A nanobody against an arrestin-like N-terminal domain-containing protein from Hyphomicrobiales

Starting nanobody: EVQLVESGGGLVQAGGSLRLSCVASGINLSRSLTAWYRQPPGNERDWVATIFRKIILHADSVKGRFTVSRDNAKNTLYLQMNSLEPEDTATYYCWDSKKKIWGQGTLVTVSS

Target: MQTVRFKAGDTLSFVGQVNVADGVQWAGRGKIRKSDGTQVADLDVSLTGDLQKWVVIEKAASETAFWPNPATPGASVELFFDYELYDPLGDTVLSSETVRVIVEYDPTRG

Computed backbone of the complex, before any changes:
Amino acid sequence: MQTVRFKAGDTLSFVGQVNVADGVQWAGRGKIRKSDGTQVADLDVSLTGDLQKWVVIEKAASETAFWPNPATPGASVELFFDYELYDPLGDTVLSSETVRVIVEYDPTRG
Amino acid sequence: EVQLVESGGGLVQAGGSLRLSCVASGINLSRSLTAWYRQPPGNERDWVATIFRKIILHADSVKGRFTVSRDNAKNTLYLQMNSLEPEDTATYYCWDSKKKIWGQGTLVTVSS
């Protein structure tokens, strides 16, 4: 399981290597959740690349500032996300492995 | 005009090192996904390494020997190549996601 670490209030960034058919205008969607399955947010999922394709997932700092985060120094909160690439003109859906996100304590947020 | 210009290629003995540069103009590399590819003689262009923000990925064939990096102040992408092998012989290209453009390439020849 791939792991991403960041502080709430920072931009979340993730890049995934993907192999998908050329000539399809793949769309992306993703969700990030707590360990108990509670949804925290939708993710902005895009596809880029030439020859080798990449999923790029970002979430702006203004949005991540409201995500679950630890209140005490040294503590962390775990979130989990996955994403899907789908063909809007067809039936194909390709799902990712789950990615673990560790939200670290941010002293500036108190 | 938007341009990517690779340099630093040349002839090197197996086991040697080279540092390639890709200087960008007309685009800002700091916010784009940028990658190195290589094309061995008579073969297809293969992915080597990618950088996006602080995320760095390397192809398995070069992992531990090559390192991609970026200097935002110089708007330049680098590829440090160590422990070079004859199979690393190729024209190396940089690619940028923002304008979906390629550089002209720089030739690396690794001799035994």

The starting design lay across several target strands and the loop from G49 to Q52. Its CDR2 covered target S13 to V15, W54, V56 and E58, with CDR1 also reaching W54. Framework residues Y37, R45, W47 and W102 met the target loop, as did W95 of CDR3. Numbering runs sequentially along each chain and follows no antibody scheme. All structures and binding effects here were computed, not measured.

1. K100N changed a CDR3 lysine that had no lasting contact with the target. Predicted binding was essentially unchanged. The asparagine rested against target D50, apparently to little effect, and the starting sequence remained the working design.

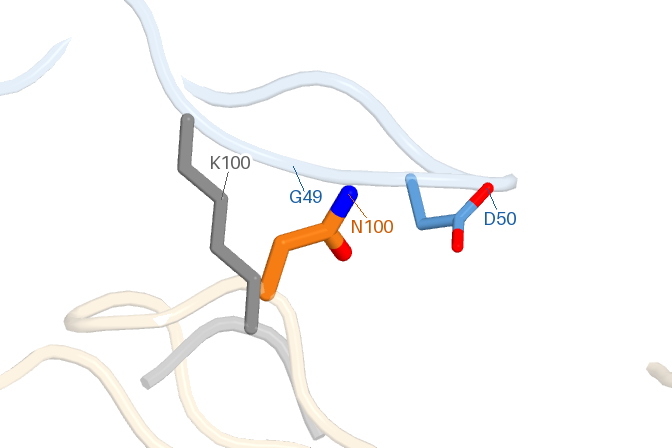
K100N near target G49 and D50, with the old side chain gray, the new one orange and target residues blue. Dashes in these pictures mark polar contacts in a single prediction; the text counts only contacts that most of the models share.

2. T50D/I55T replaced CDR2 residues lying against target W54 and S13 to V15, respectively. The pair was predicted to be severely damaging. The mutant could not be placed reliably, perhaps because both replacements put more polar groups against largely hydrophobic surface.

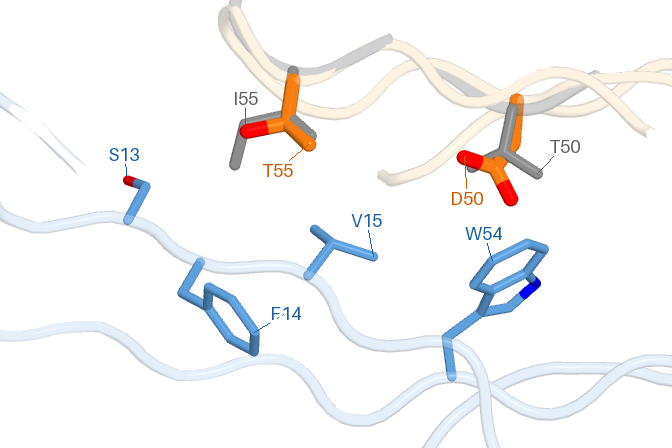
T50D/I55T laid onto the earlier pose, with target S13, F14, V15 and W54.

3. T50L/F52V altered the threonine on target W54 and the CDR2 phenylalanine spanning target V15, V56 and E58. Predicted binding was sharply reduced, and no dependable pose emerged. Valine may have been too short to stand in for the ring, though the leucine could also have contributed.

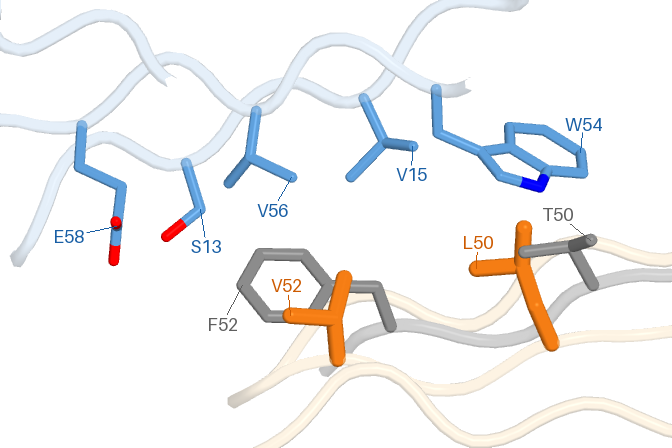
T50L/F52V with target S13, V15, W54, V56 and E58.

4. T50I/F52Y/L57R/S97Y changed those same positions, plus CDR2's L57, which lay on target W54, and CDR3's S97, which grazed target T48. The combination was expected to hurt badly. The pose was uncertain and no single replacement could be blamed, although a charge beside W54 or added bulk near T48 might have interfered.

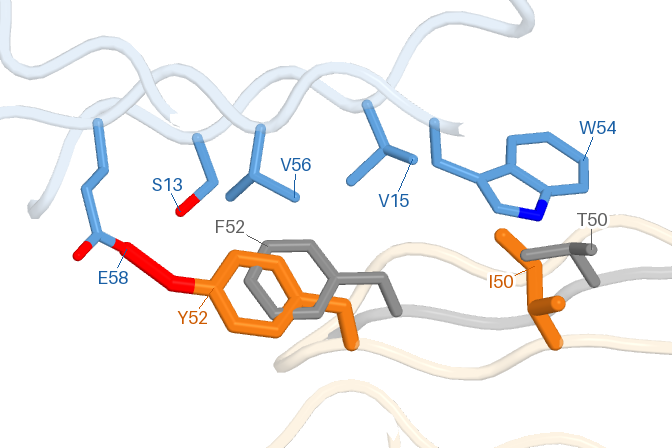
T50I and F52Y with target S13, V15, W54, V56 and E58.

5. F52I exchanged only the ring over target V15, V56 and E58. Predicted binding was reduced. Isoleucine kept V56 and E58 but missed V15, and the nanobody shifted: its L33 moved from target W54 to T48, and its Y37 lost a hydrogen bond to the target D50 backbone. The ring probably helped hold the nanobody in register.

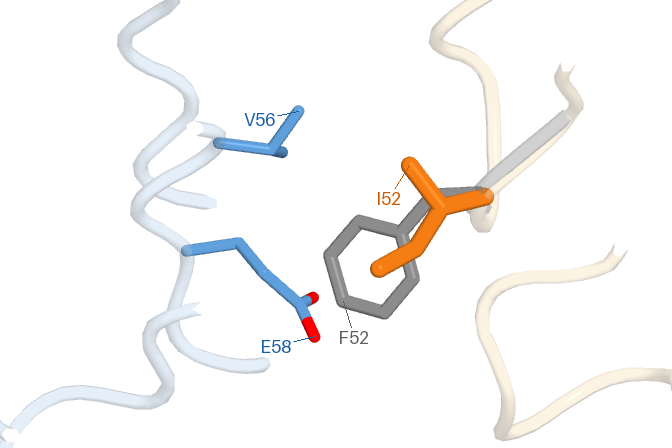
F52I with target V56 and E58, the old binder laid onto the new pose.

6. W95D replaced the CDR3 tryptophan resting on target G49 and D50. It was predicted to be advantageous, and the mutant became the working design. Binder S97 gained a hydrogen bond to target T48, possibly because removing the bulky ring let CDR3 settle differently. The contacts explained the gain poorly, however: the aspartate sat near the like charge of target D50, binder K100 approached target K53, and Y37 lost its hydrogen bond to the target D50 backbone.

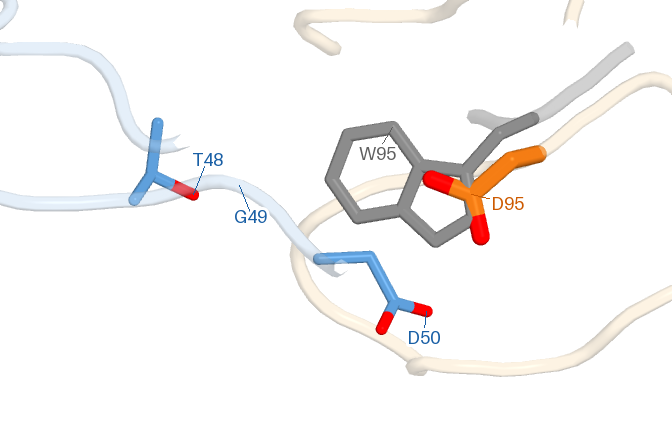
W95D with target T48, G49 and D50.

7. L33Q/F52L changed the CDR1 leucine on target W54 and the ring over target V15, V56 and E58. Predicted binding fell steeply, with no trustworthy pose. A polar amide beside W54, the missing ring, or both could have loosened the hydrophobic center of the interface.

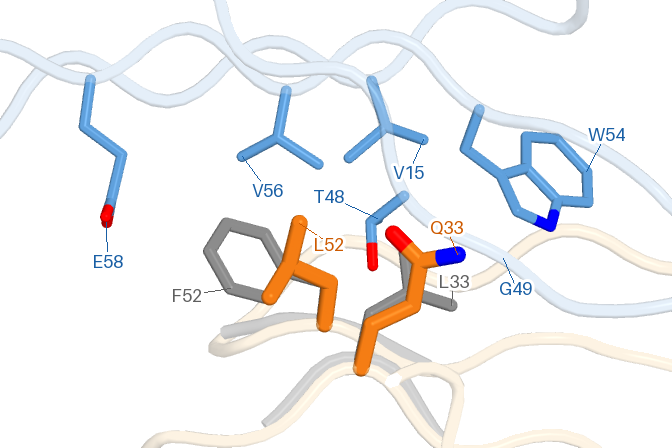
L33Q/F52L laid onto the earlier pose, with target V15, T48, G49, W54, V56 and E58.

8. F52L/D95F replaced that same ring and the aspartate near target D50. Together they were expected to hurt considerably. The nanobody took a different pose, in which the leucine touched target V56 and E58 but not V15, and the new phenylalanine found no stable partner. Any relief of charge repulsion was apparently outweighed.

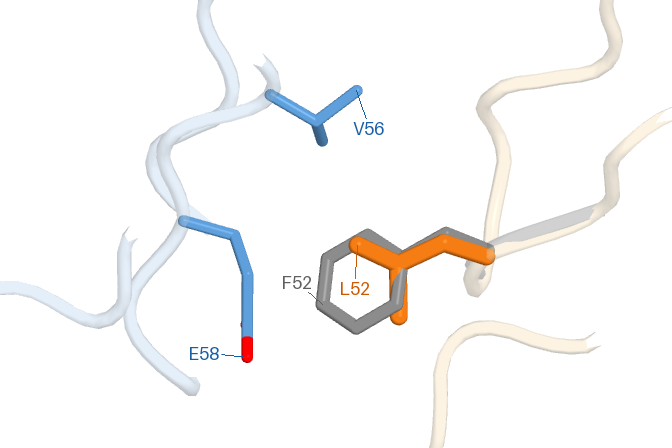
F52L with target V56 and E58, the old binder laid onto the new pose.

9. L33R put arginine in place of the leucine against target W54. This replacement alone was predicted to be highly damaging. No reliable placement was found; a long, charged side chain probably fitted poorly where a compact hydrophobic one had been.

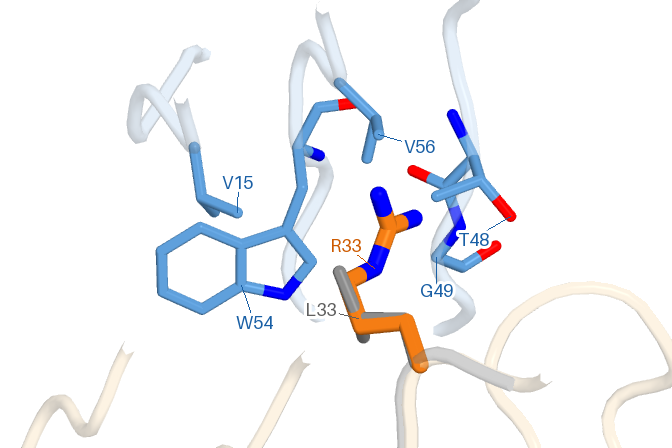
L33R laid onto the earlier pose, with target V15, T48, G49, W54 and V56.

10. F52V, now alone, shortened the side chain covering target V15, V56 and E58. Predicted binding was greatly reduced. Valine reached V15 but lost V56 and E58. Isoleucine and leucine had kept the opposite side of this patch, suggesting that these aliphatic residues could not bridge it.

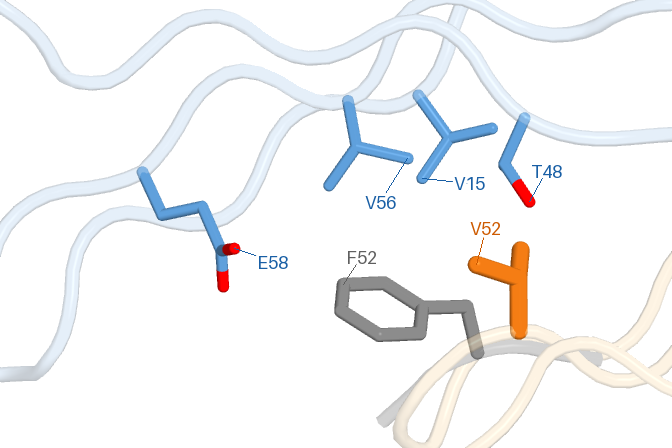
F52V with target V15, T48, V56 and E58.

11. F52Y added a hydroxyl to the ring on target V15, V56 and E58. It was predicted to be tolerated, without a clear gain, so the working design kept phenylalanine. Tyrosine covered the whole patch and hydrogen-bonded to E58, while binder L57 reached target V15. Keeping the ring seemed to matter more than the added bond.

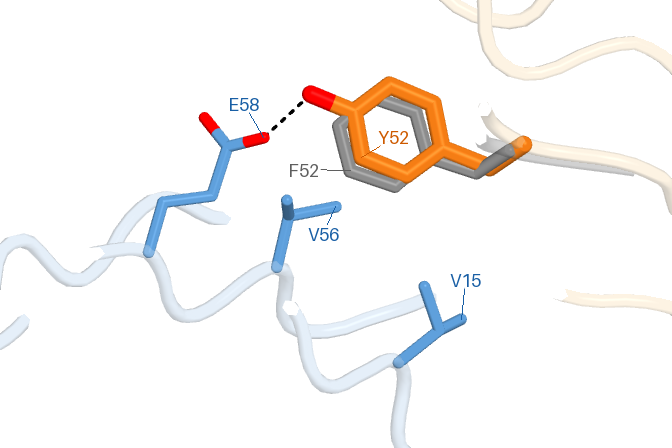
F52Y with target V15, V56 and E58.

12. R53T replaced the CDR2 arginine that formed a salt bridge with target E58. The change was expected to hurt. Threonine only brushed target S13, and the lost charge pair was the likely cost.

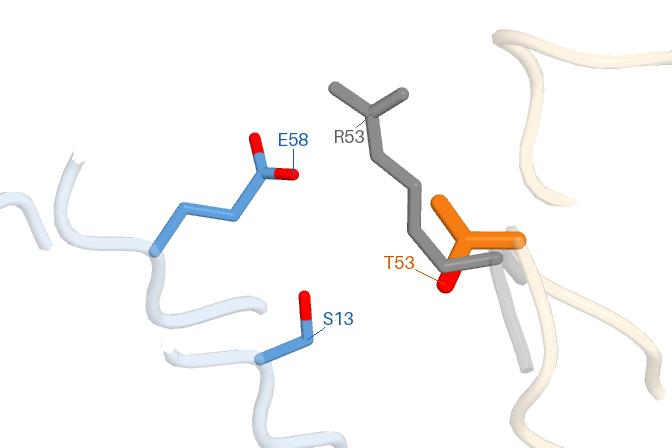
R53T with target S13 and E58.

13. N28I/T50I changed a CDR1 asparagine with no persistent target contact and the threonine on target W54. Predicted binding was improved, and both replacements entered the working design. Binder I28 stayed clear of the target, while I50 lay against W54. Swapping a hydroxyl for hydrocarbon plausibly suited the tryptophan ring, but neither replacement was tested alone.

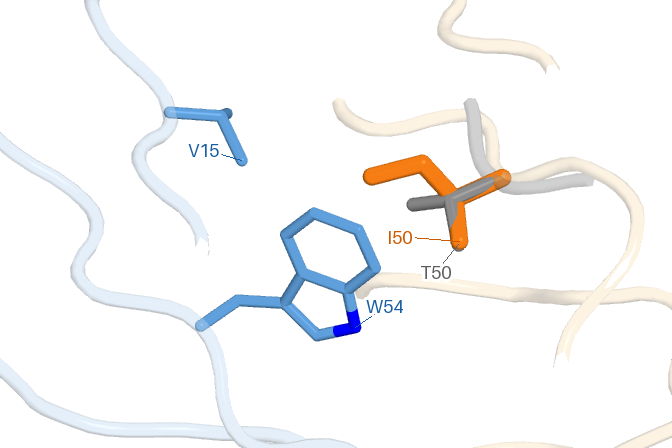
T50I with target V15 and W54.

14. I50K/I55Q replaced the isoleucines on target W54 and on target S13 to V15. Predicted binding dropped heavily, and the pose could not be settled. As in mutant 2, charge at binder position 50 came with polarity at 55, suggesting that at least one needed to avoid such groups.

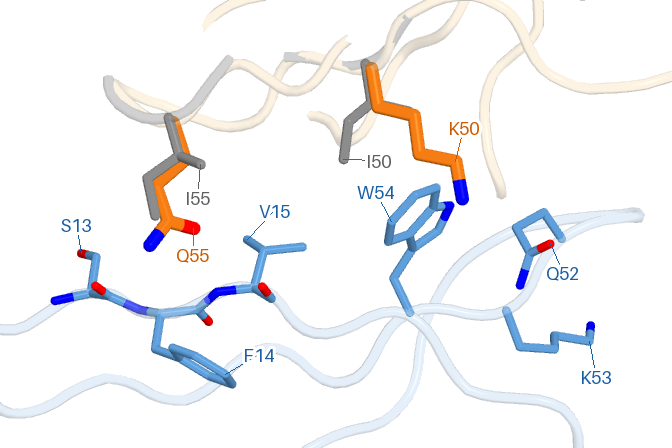
I50K/I55Q laid onto the earlier pose, with target S13 to V15 and Q52 to W54.

15. L33D/I55V changed the leucine, by then touching target T48 and W54, and the isoleucine along target S13 to V15. The pair was predicted to be damaging. The aspartate hydrogen-bonded to T48 but left W54, and the valine lost F14. Binder F52 also moved from target V56 and E58 to T48 and W54. The new polar contact apparently did not repay the disturbed packing.

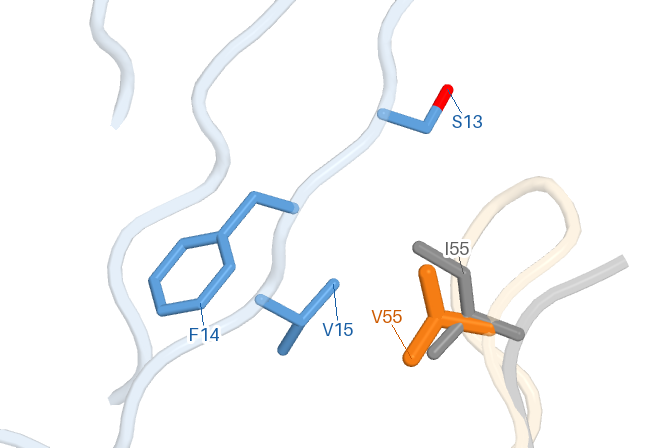
I55V with target S13, F14 and V15.

16. R31K/F52W/H58Y/S97D changed R31 in CDR1 and H58 in CDR2, neither in regular contact with the target, along with the ring on target V15, V56 and E58 and the serine hydrogen-bonded to target T48. The set was expected to help and was carried into the working design. Binder K31 and Y58 stayed off the interface, W52 covered the same patch, and D97 kept the T48 bond and the contact with target G49. Binder K99 gained a salt bridge with target D50, while K100 lost a hydrogen bond to the G49 backbone but moved away from target K53. The larger ring or the better charge arrangement may have helped; their effects were not separated.

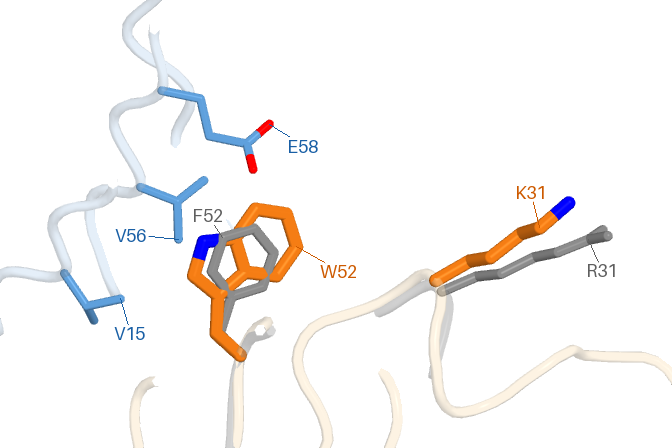
R31K and F52W with target V15, V56 and E58.

17. T34N/I56E replaced residues in CDR1 and CDR2 that made no sustained target contact. Predicted binding stayed about level, and neither replacement was kept. The new side chains also stayed clear of the target, which probably explained the lack of effect.

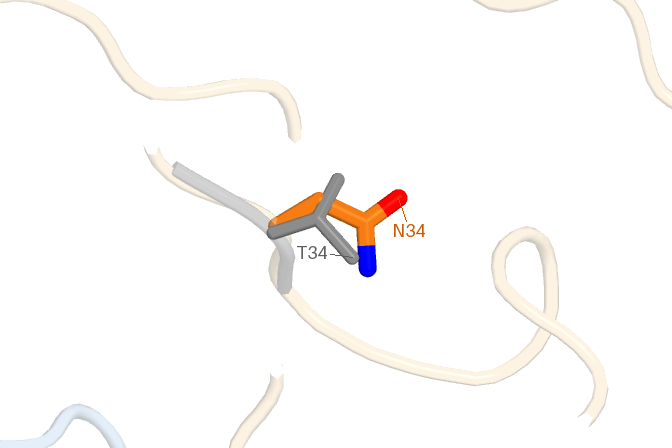
T34N, with no target residue close enough to be drawn.

18. L33F/I50R/D95Y/D97L changed the leucine on target T48 and W54, the isoleucine on W54, the aspartate against target D50 and the aspartate bonded to T48. This mutant was predicted to be very damaging and had no credible pose. Crowding, a charge beside W54 and a side chain unable to bond to T48 were all possible causes.

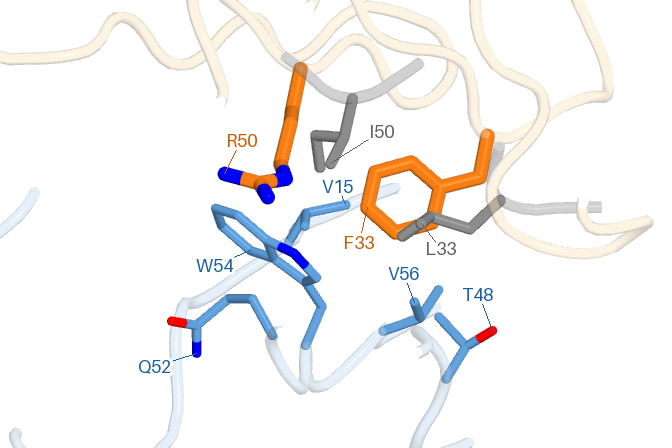
L33F and I50R with target V15, T48, Q52, W54 and V56.

The best design was mutant 16, carrying N28I/R31K/T50I/F52W/H58Y/W95D/S97D. Its predicted binding was greatly improved over the start, and its interface was modelled with confidence.

Final nanobody: EVQLVESGGGLVQAGGSLRLSCVASGIILSKSLTAWYRQPPGNERDWVAIIWRKIILYADSVKGRFTVSRDNAKNTLYLQMNSLEPEDTATYYCDDDKKKIWGQGTLVTVSS

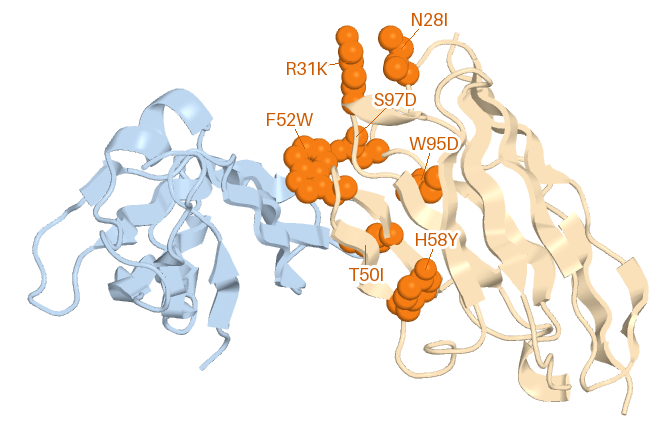
The final complex, with the target pale blue, the binder pale orange and side chains that differ from the start as orange spheres.

The predictions favored a hydrophobic surround for target W54, supplied by binder L33, W47, I50 and L57, with I55 along target S13 to V15. They favored an aromatic residue at binder position 52 to span target V15, V56 and E58, and arginine at 53 to pair with E58. At the target loop, aspartate was preferred to tryptophan at binder position 95, despite the nearby negative charge. The best design also had D97 bonded to target T48, K99 paired with target D50, and framework Y37, R45 and W102 around target L51, though these were not tested individually.

The clearest things to avoid were aliphatic residues at binder position 52, arginine at 33 and loss of R53. Charged residues at 50 or 57, polar residues at 33 or 55 and a return to aromatic bulk at 95 were also predicted to fare poorly, but only ever in combination with other replacements.